# Design review: a nanobody against an Actinomycetes glutaredoxin family protein

A glutamine on one of the target's helices stood at the center of the binding site, where the starting nanobody's CDR3 both hydrogen-bonded to it and packed against it. The target was a glutaredoxin family protein from an Actinomycetes bacterium, possibly a single domain of it. All structures and binding effects described here were computed, and none was measured.

Target sequence: MQSITVRLIGKPGCHLCDEANLVIEQVVKSFSNVVVEHRNLSEKTEWESEYGDKIPVIHIDDQEFAYWRVDAGALADELLSRGGLPEASESE

Starting nanobody: QVQLVESGGGLVQVGGSLRLSCVVSGSDFSSAIVGWYRQAPGKRREMVADIFSSGYAIYAGSVKGRFTISRDNAKKTSYLQMNNVKPEDTGVYYCRLLDYSVYWGQGTQVTVSS

Predicted starting complex, target first:
């Protein structure tokens, strides 16, 4: 099964980026086929020009999903609709 | 201001049952993801169960078949029904709410005695 990538495009010192990342990590833990990618706004000139005022920007498989903040319920619903596989993990 | 209040913890005999409650205020509960986590002394906090806004529930393997998570959106409350409890279920149980942020309750102690 293909994995789904949730990408957060942000920068160091960005409080909204930190908050969105916490929500993303908590949601993604519930899926066996979802990975999180952290990218810096400065990695691409086109990102700096398009997204400079609206970070963090959250993509799912290269498609913009949200910006500034991300809702856990909305993210979970979108991942499910894209074939995300919910899982339970063994406690350690 | 979002607040999560757990209740229902206490002492329970091995093989017994308890029901935990988490009452949420200050949030649009119905769209949030709610979870229960636990922490035993000397261990990391671990997931027990999560319930999506749709009602779809996910369980840790160690509690599957014994615990049931549920939600009542009208009361902004999540429940964790703990059946056939084992000594390893002892710990502090925390409610966690996810919306645009992550919120935690203060926890309720569950102690399983032989």
């Amino acid at each position: 099964m293909q994995s789904i990538t949730v990408r957060l495009i942000g920068k160091p010192g960005c409080h909204l980026c930190d908050e969105a990342n916490l929500v993303i990590e908590q949601v993604v833990k519930s899926f066996s086929n979802v990975v999180v990618e952290h990218r810096n706004l400065s990695e691409k000139t086109e990102w700096e020009s398009e997204y400079g005022d609206k970070i963090p920007v959250i993509h799912i498989d290269d498609q913009e999903f949200a910006y500034w903040r991300v809702d856990a319920g909305a993210l979970a619903d979108e991942l499910l609709s894209r074939g995300g596989l919910p899982e339970a993990s063994e406690s350690e | 201001q979002v607040q999560l209040v757990e209740s229902g913890g206490g002492l329970v005999q091995v093989g017994g049952s308890l029901r935990l409650s988490c009452v949420v205020s200050g949030s649009d509960f119905s769209s949030a993801i709610v979870g229960w986590y636990r922490q035993a002394p000397g261990k990391r906090r671990e997931m027990v169960a999560d319930i999506f806004s749709s009602g779809y529930a996910i369980y840790a393997g160690s509690v599957k078949g014994r615990f049931t998570i549920s939600r009542d959106n009208a009361k902004k409350t999540s429940y964790l029904q703990m059946n056939n409890v084992k000594p390893e279920d002892t710990g502090v149980y925390y409610c966690r709410l996810l919306d645009y942020s992550v919120y935690w309750g203060q926890g309720t102690q569950v102690t399983v005695s032989s």

Numbering is sequential along each chain, with no antibody scheme applied. The central glutamine was target Gln26. Nanobody CDR3 also reached the target's Arg69 to Ala72 stretch, while CDR2 covered target Ser30, Phe31 and Leu80 and the loop from Pro86 to Ala88. Each candidate carried one change and was compared with the reference, the best design up to that point.

## Y56L in CDR2

Y56L increased predicted affinity. Nanobody Tyr56 had packed against target Pro86, and leucine kept that contact, while framework Tyr37 gained a hydrogen bond to target Gln26. A smaller, aliphatic side chain may have let the nanobody settle more closely around the proline. This candidate became the reference.

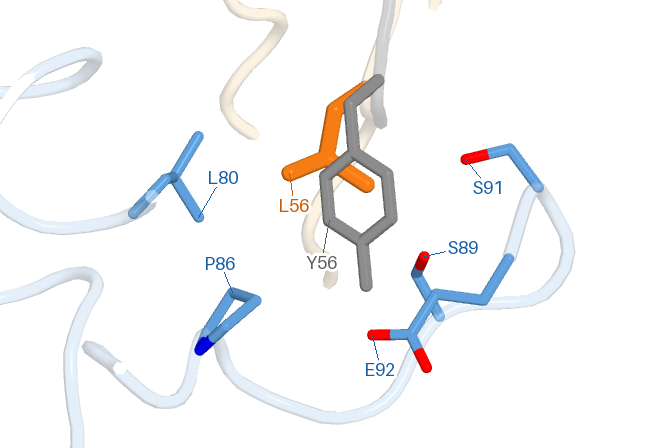
Y56L near target Leu80, Pro86, Ser89, Ser91 and Glu92, with the old side chain gray, the new one orange and target residues blue. Each close-up shows one of several predicted models, with close polar atoms joined by dashes; the discussion ignores those that don't recur across predictions.

## A57L in CDR2

With A57L, predicted affinity stayed about level. Neither alanine nor leucine made a steady contact with the target, so the added bulk had no partner. Nanobody Phe52 lost its packing on target Leu80, and nanobody Ile58 came away from target Pro86 and Glu87, without an evident cost. Alanine was retained.

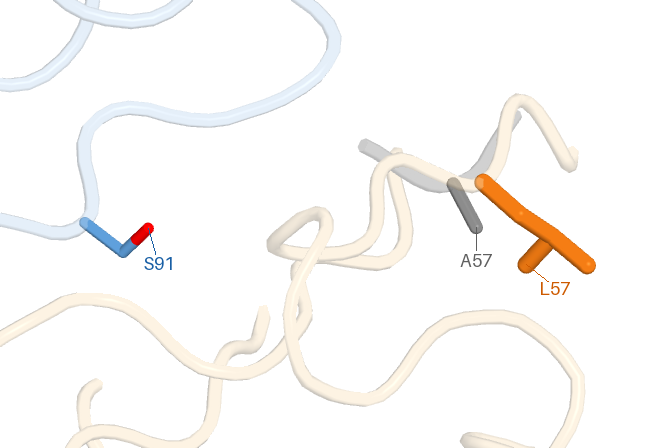
A57L shown with target Ser91.

## D99Y in CDR3

The predicted effect of D99Y was neutral. Nanobody Asp99 formed a backbone-to-backbone hydrogen bond with target Ala72, which tyrosine preserved while adding packing on target Asp71. Nanobody Leu98 gained target Val27 but lost Ala72. The bond from nanobody Tyr37 to target Gln26 also disappeared, as did the contact of nanobody Ile58 with target Ser30. Gains and losses may have cancelled, and the reference stood.

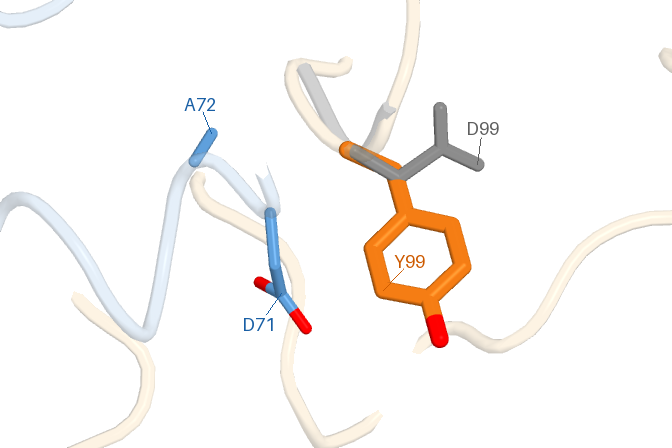
D99Y beside target Asp71 and Ala72.

## F52D in CDR2

F52D decreased predicted affinity sharply. Nanobody Phe52 had rested on target Ser30, Phe31, Ala76 and Leu80, a mostly nonpolar patch. With aspartate, the complex could no longer be modelled with confidence. Burying a carboxylate there would probably cost its hydration without offering a compensating charge. The change was dropped.

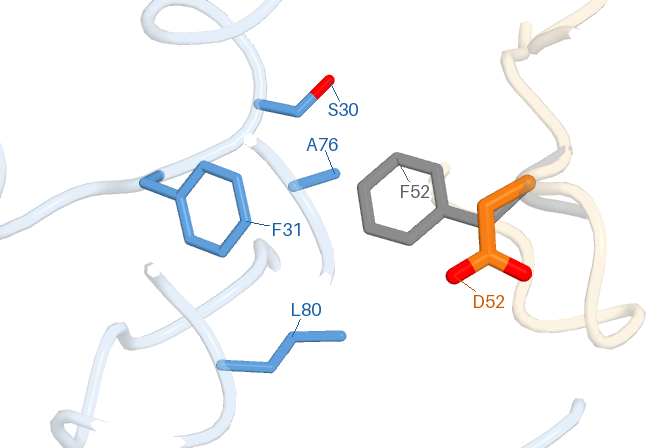
F52D, laid onto the earlier design's pose, with target Ser30, Phe31, Ala76 and Leu80.

## I58S in CDR2

I58S proved far inferior by the score. Nanobody Ile58 had bridged target Ser30 on the helix and Pro86 and Glu87 in the loop. Serine replaced that packing with a hydrogen bond to the backbone of target Glu87. An exposed hydrogen bond, competing with water, seemed a poor substitute for a branched hydrophobic side chain, and isoleucine stayed.

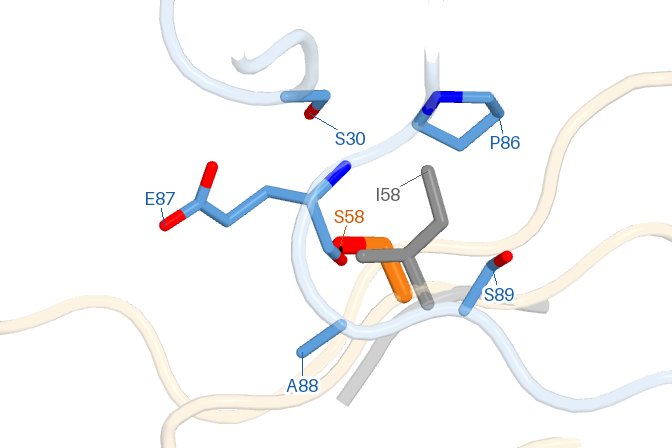
I58S among target Ser30, Pro86, Glu87, Ala88 and Ser89.

## R96Q in CDR3

For R96Q, the predicted effect was positive. Both arginine and glutamine hydrogen-bonded to target Gln26, so the contacts alone did not explain the gain. Plausibly, a neutral amide satisfied the target's amide without the cost of partly burying a long, charged side chain. The new reference carried Y56L and R96Q.

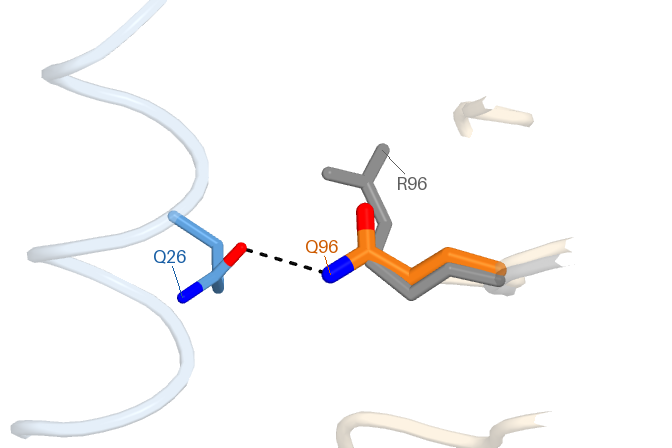
R96Q next to target Gln26.

## V102L in CDR3

Predicted affinity decreased with V102L. Nanobody Val102 had packed on target Leu22, Val23 and Gln26, whereas leucine missed Val23, which nanobody Leu98 picked up. Farther away, nanobody Ile33 lost target Gly73, and nanobody Met47 lost target Ala88. The longer side chain may have nudged the whole nanobody out of position. Valine was kept.

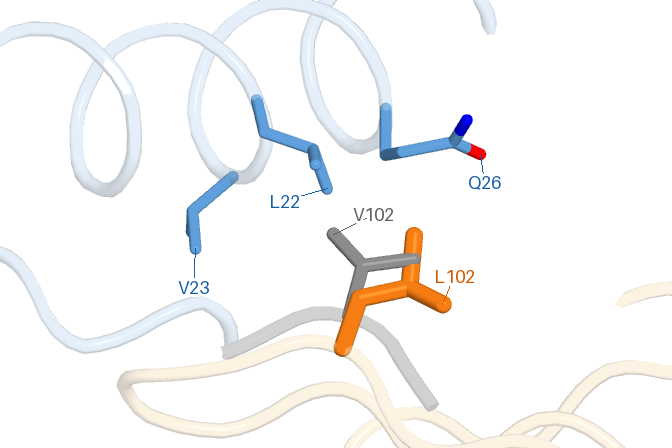
V102L against target Leu22, Val23 and Gln26.

## D50N in CDR2

D50N was superior to the reference by the score. Asparagine kept the hydrogen bond that nanobody Asp50 had made to target Ser30, and framework Tyr37 and Met47 both gained packing on target Lys29. The two side chains are nearly the same shape, so removing a charge at the interface was the likely benefit. D50N joined Y56L and R96Q in the reference.

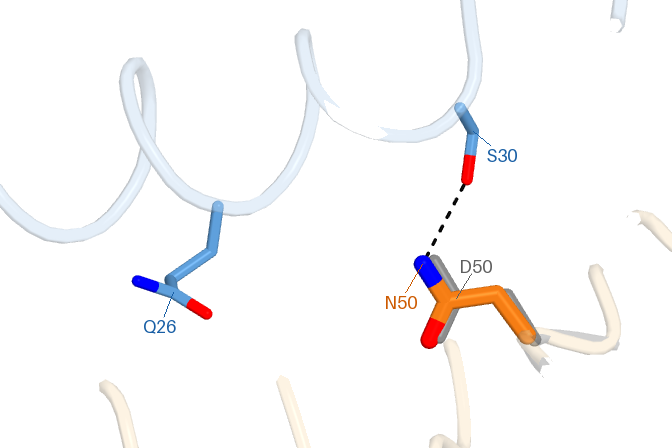
D50N with target Gln26 and Ser30.

## S101Q in CDR3

S101Q left predicted affinity essentially unchanged. Nanobody Ser101 hydrogen-bonded to target Glu19 and Arg69, while glutamine only grazed target Val23 and Arg69. Since losing the bonds carried no clear penalty, they probably contributed little. The change was not adopted.

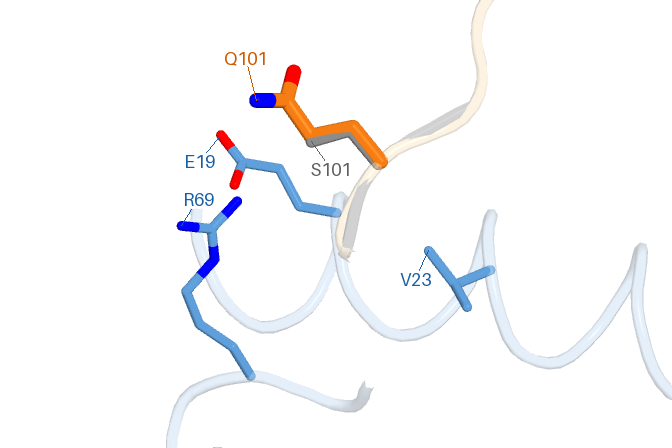
S101Q near target Glu19, Val23 and Arg69.

## S101R in CDR3

The candidate with S101R scored about level with the reference. Arginine traded the serine's hydrogen bonds for faint contact with target Glu19, Val23 and Arg69. No salt bridge to the glutamate formed, perhaps because the target's own arginine lay so close. Serine remained.

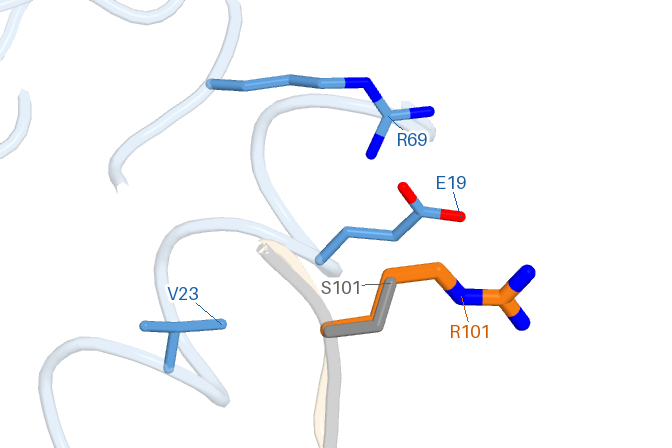
S101R alongside target Glu19, Val23 and Arg69.

## L56F in CDR2

L56F had a negative predicted effect. In the current reference, nanobody Leu56 packed on both Leu80 and Pro86 of the target, but phenylalanine reached only the proline. Nanobody Tyr37 also lost its contact with target Lys29. With tyrosine and phenylalanine both trailing leucine, the flat ring appeared to be the poor fit, more than the tyrosine's hydroxyl. Leucine stayed.

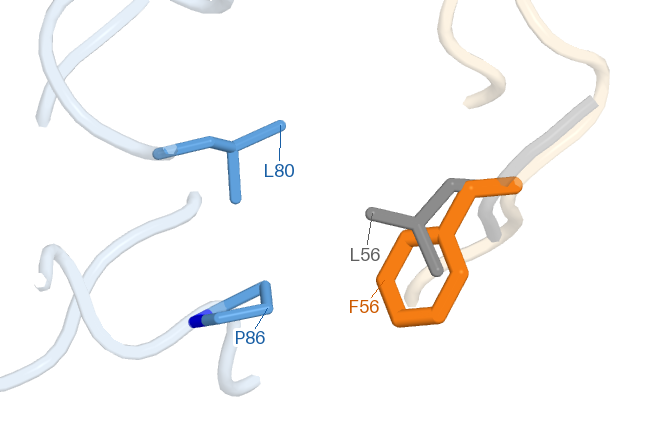
L56F beside target Leu80 and Pro86.

## Y100F in CDR3

Y100F made no appreciable difference to predicted affinity. Phenylalanine lay against target Arg69, Val70 and Asp71, just as nanobody Tyr100 had. The ring evidently supplied the packing, and the hydroxyl seemed dispensable. The reference kept tyrosine.

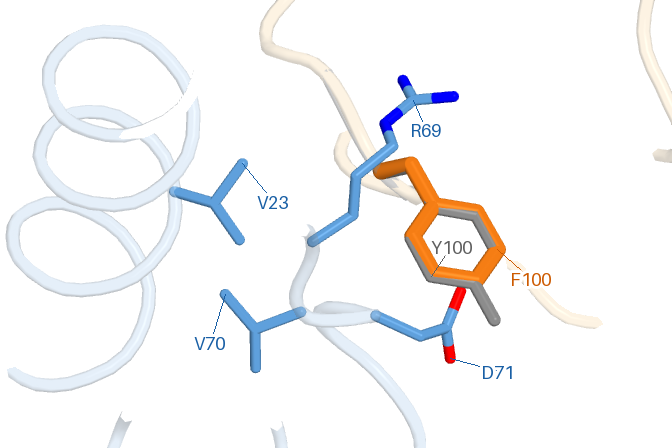
Y100F with target Val23, Arg69, Val70 and Asp71.

## S101K in CDR3

For S101K, the predicted effect was negligible. Lysine gave up the serine's hydrogen bonds and merely brushed target Glu19, Val23 and Arg69. Together with glutamine and arginine, it suggested a position that tolerated long polar side chains but gained nothing from them. It was not carried forward.

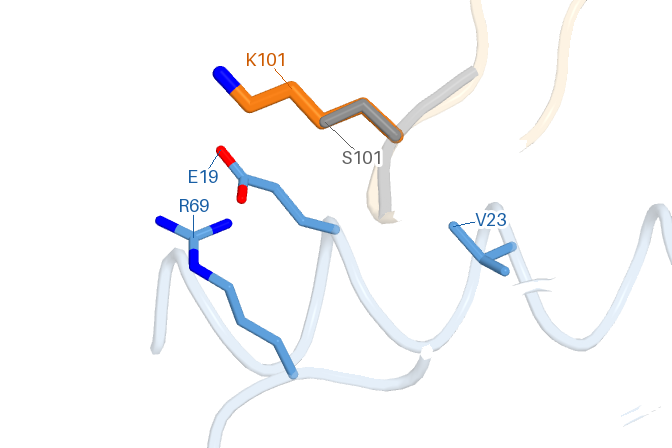
S101K near target Glu19, Val23 and Arg69.

## F52L in CDR2

Predicted affinity held steady with F52L. Leucine kept the packing on target Ala76 but lost the phenylalanine's contacts with target Ser30, Phe31 and Leu80, so the contacts did not account for the tie. Set beside F52D, this suggested that nonpolar character mattered more than the ring or its reach. Phenylalanine was retained.

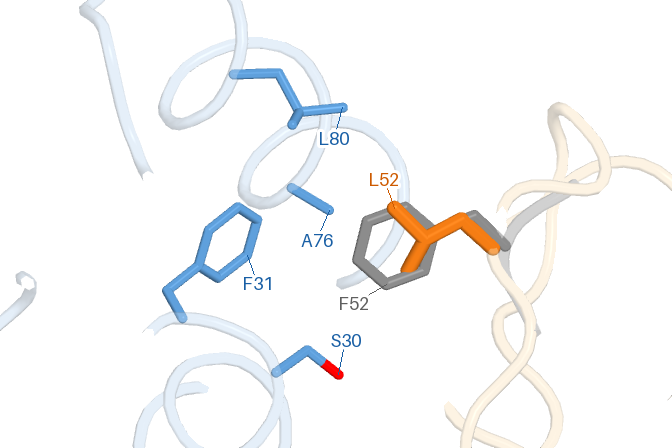
F52L facing target Ser30, Phe31, Ala76 and Leu80.

## Y59Q in CDR2

Y59Q was neither superior nor inferior by the score. Tyrosine and glutamine each made only glancing contact with target Ala88, so there was probably little to gain or lose at this margin of the interface. The reference was unchanged.

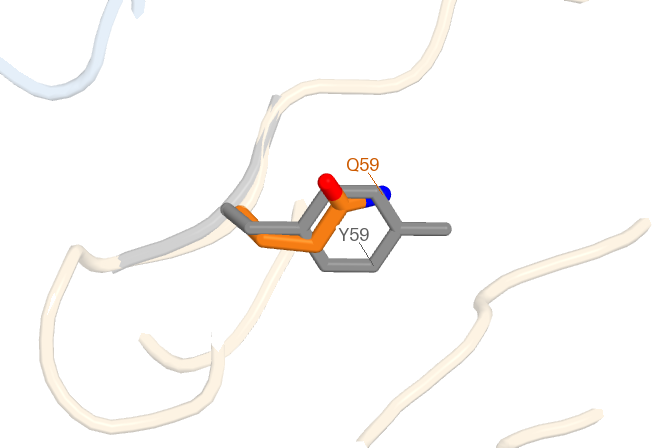
Y59Q, with no target residue close enough to be drawn.

## D99N in CDR3

The predicted effect of D99N was neutral. Asparagine preserved the backbone hydrogen bond to target Ala72, as aspartate and tyrosine had. Because that bond involved no side-chain atoms, removing the charge apparently mattered little here, unlike at nanobody position 50. Aspartate stayed.

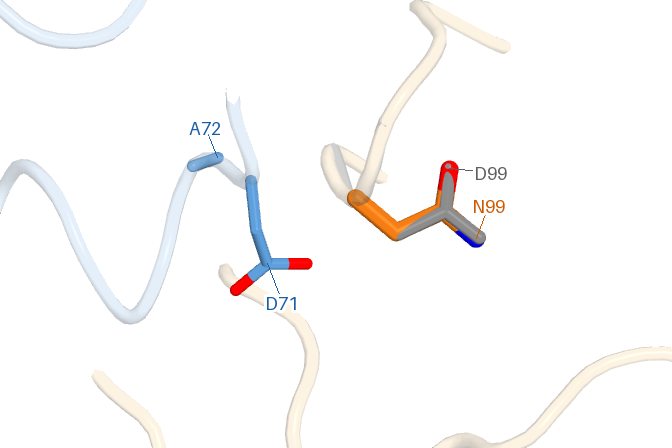
D99N beside target Asp71 and Ala72.

## The resulting design

The best design combined D50N, Y56L and R96Q. It was far superior to the starting nanobody by the score, and its interface was predicted with confidence. The initial salt bridge between nanobody Arg44 and target Glu92 was absent from that interface.

Final nanobody: QVQLVESGGGLVQVGGSLRLSCVVSGSDFSSAIVGWYRQAPGKRREMVANIFSSGLAIYAGSVKGRFTISRDNAKKTSYLQMNNVKPEDTGVYYCQLLDYSVYWGQGTQVTVSS

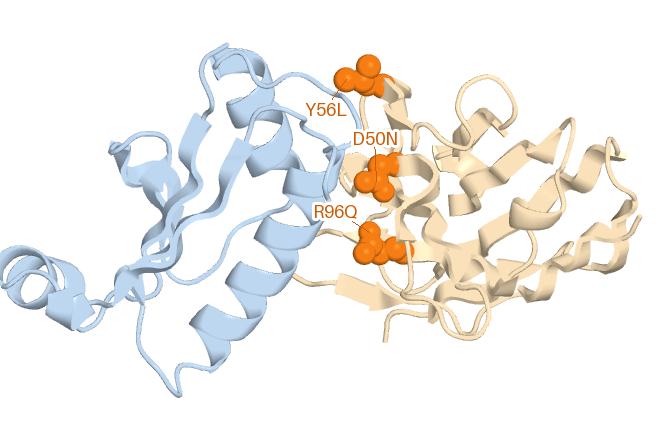
The whole final complex, with the target pale blue, the nanobody pale orange and the side chains that differ from the start as orange spheres.

## What the predictions favored against this target

At the polar center, the predictions favored neutral amides over charged side chains: nanobody Gln96 for target Gln26, and nanobody Asn50 for target Ser30. Framework Tyr37 and Met47 added packing on target Lys29.

Around that center, they favored nonpolar side chains of suitable shape. Nanobody position 52 accepted phenylalanine or leucine near target Ala76, position 56 preferred leucine against target Leu80 and Pro86, and Ile58 spanned target Ser30 and the Pro86 to Ala88 loop. In CDR3, compact Val102 suited target Leu22 and Val23, either aromatic tested at position 100 lay along target Arg69 to Asp71, and the backbone at position 99 paired with target Ala72.

The substitutions tried at nanobody positions 57, 59, 99 and 101 offered no predicted gain. The predictions argued against an aromatic ring at nanobody position 56 and the longer leucine at 102, and most strongly against aspartate at 52 or serine at 58, where hydrophobic packing gave way to a small polar side chain.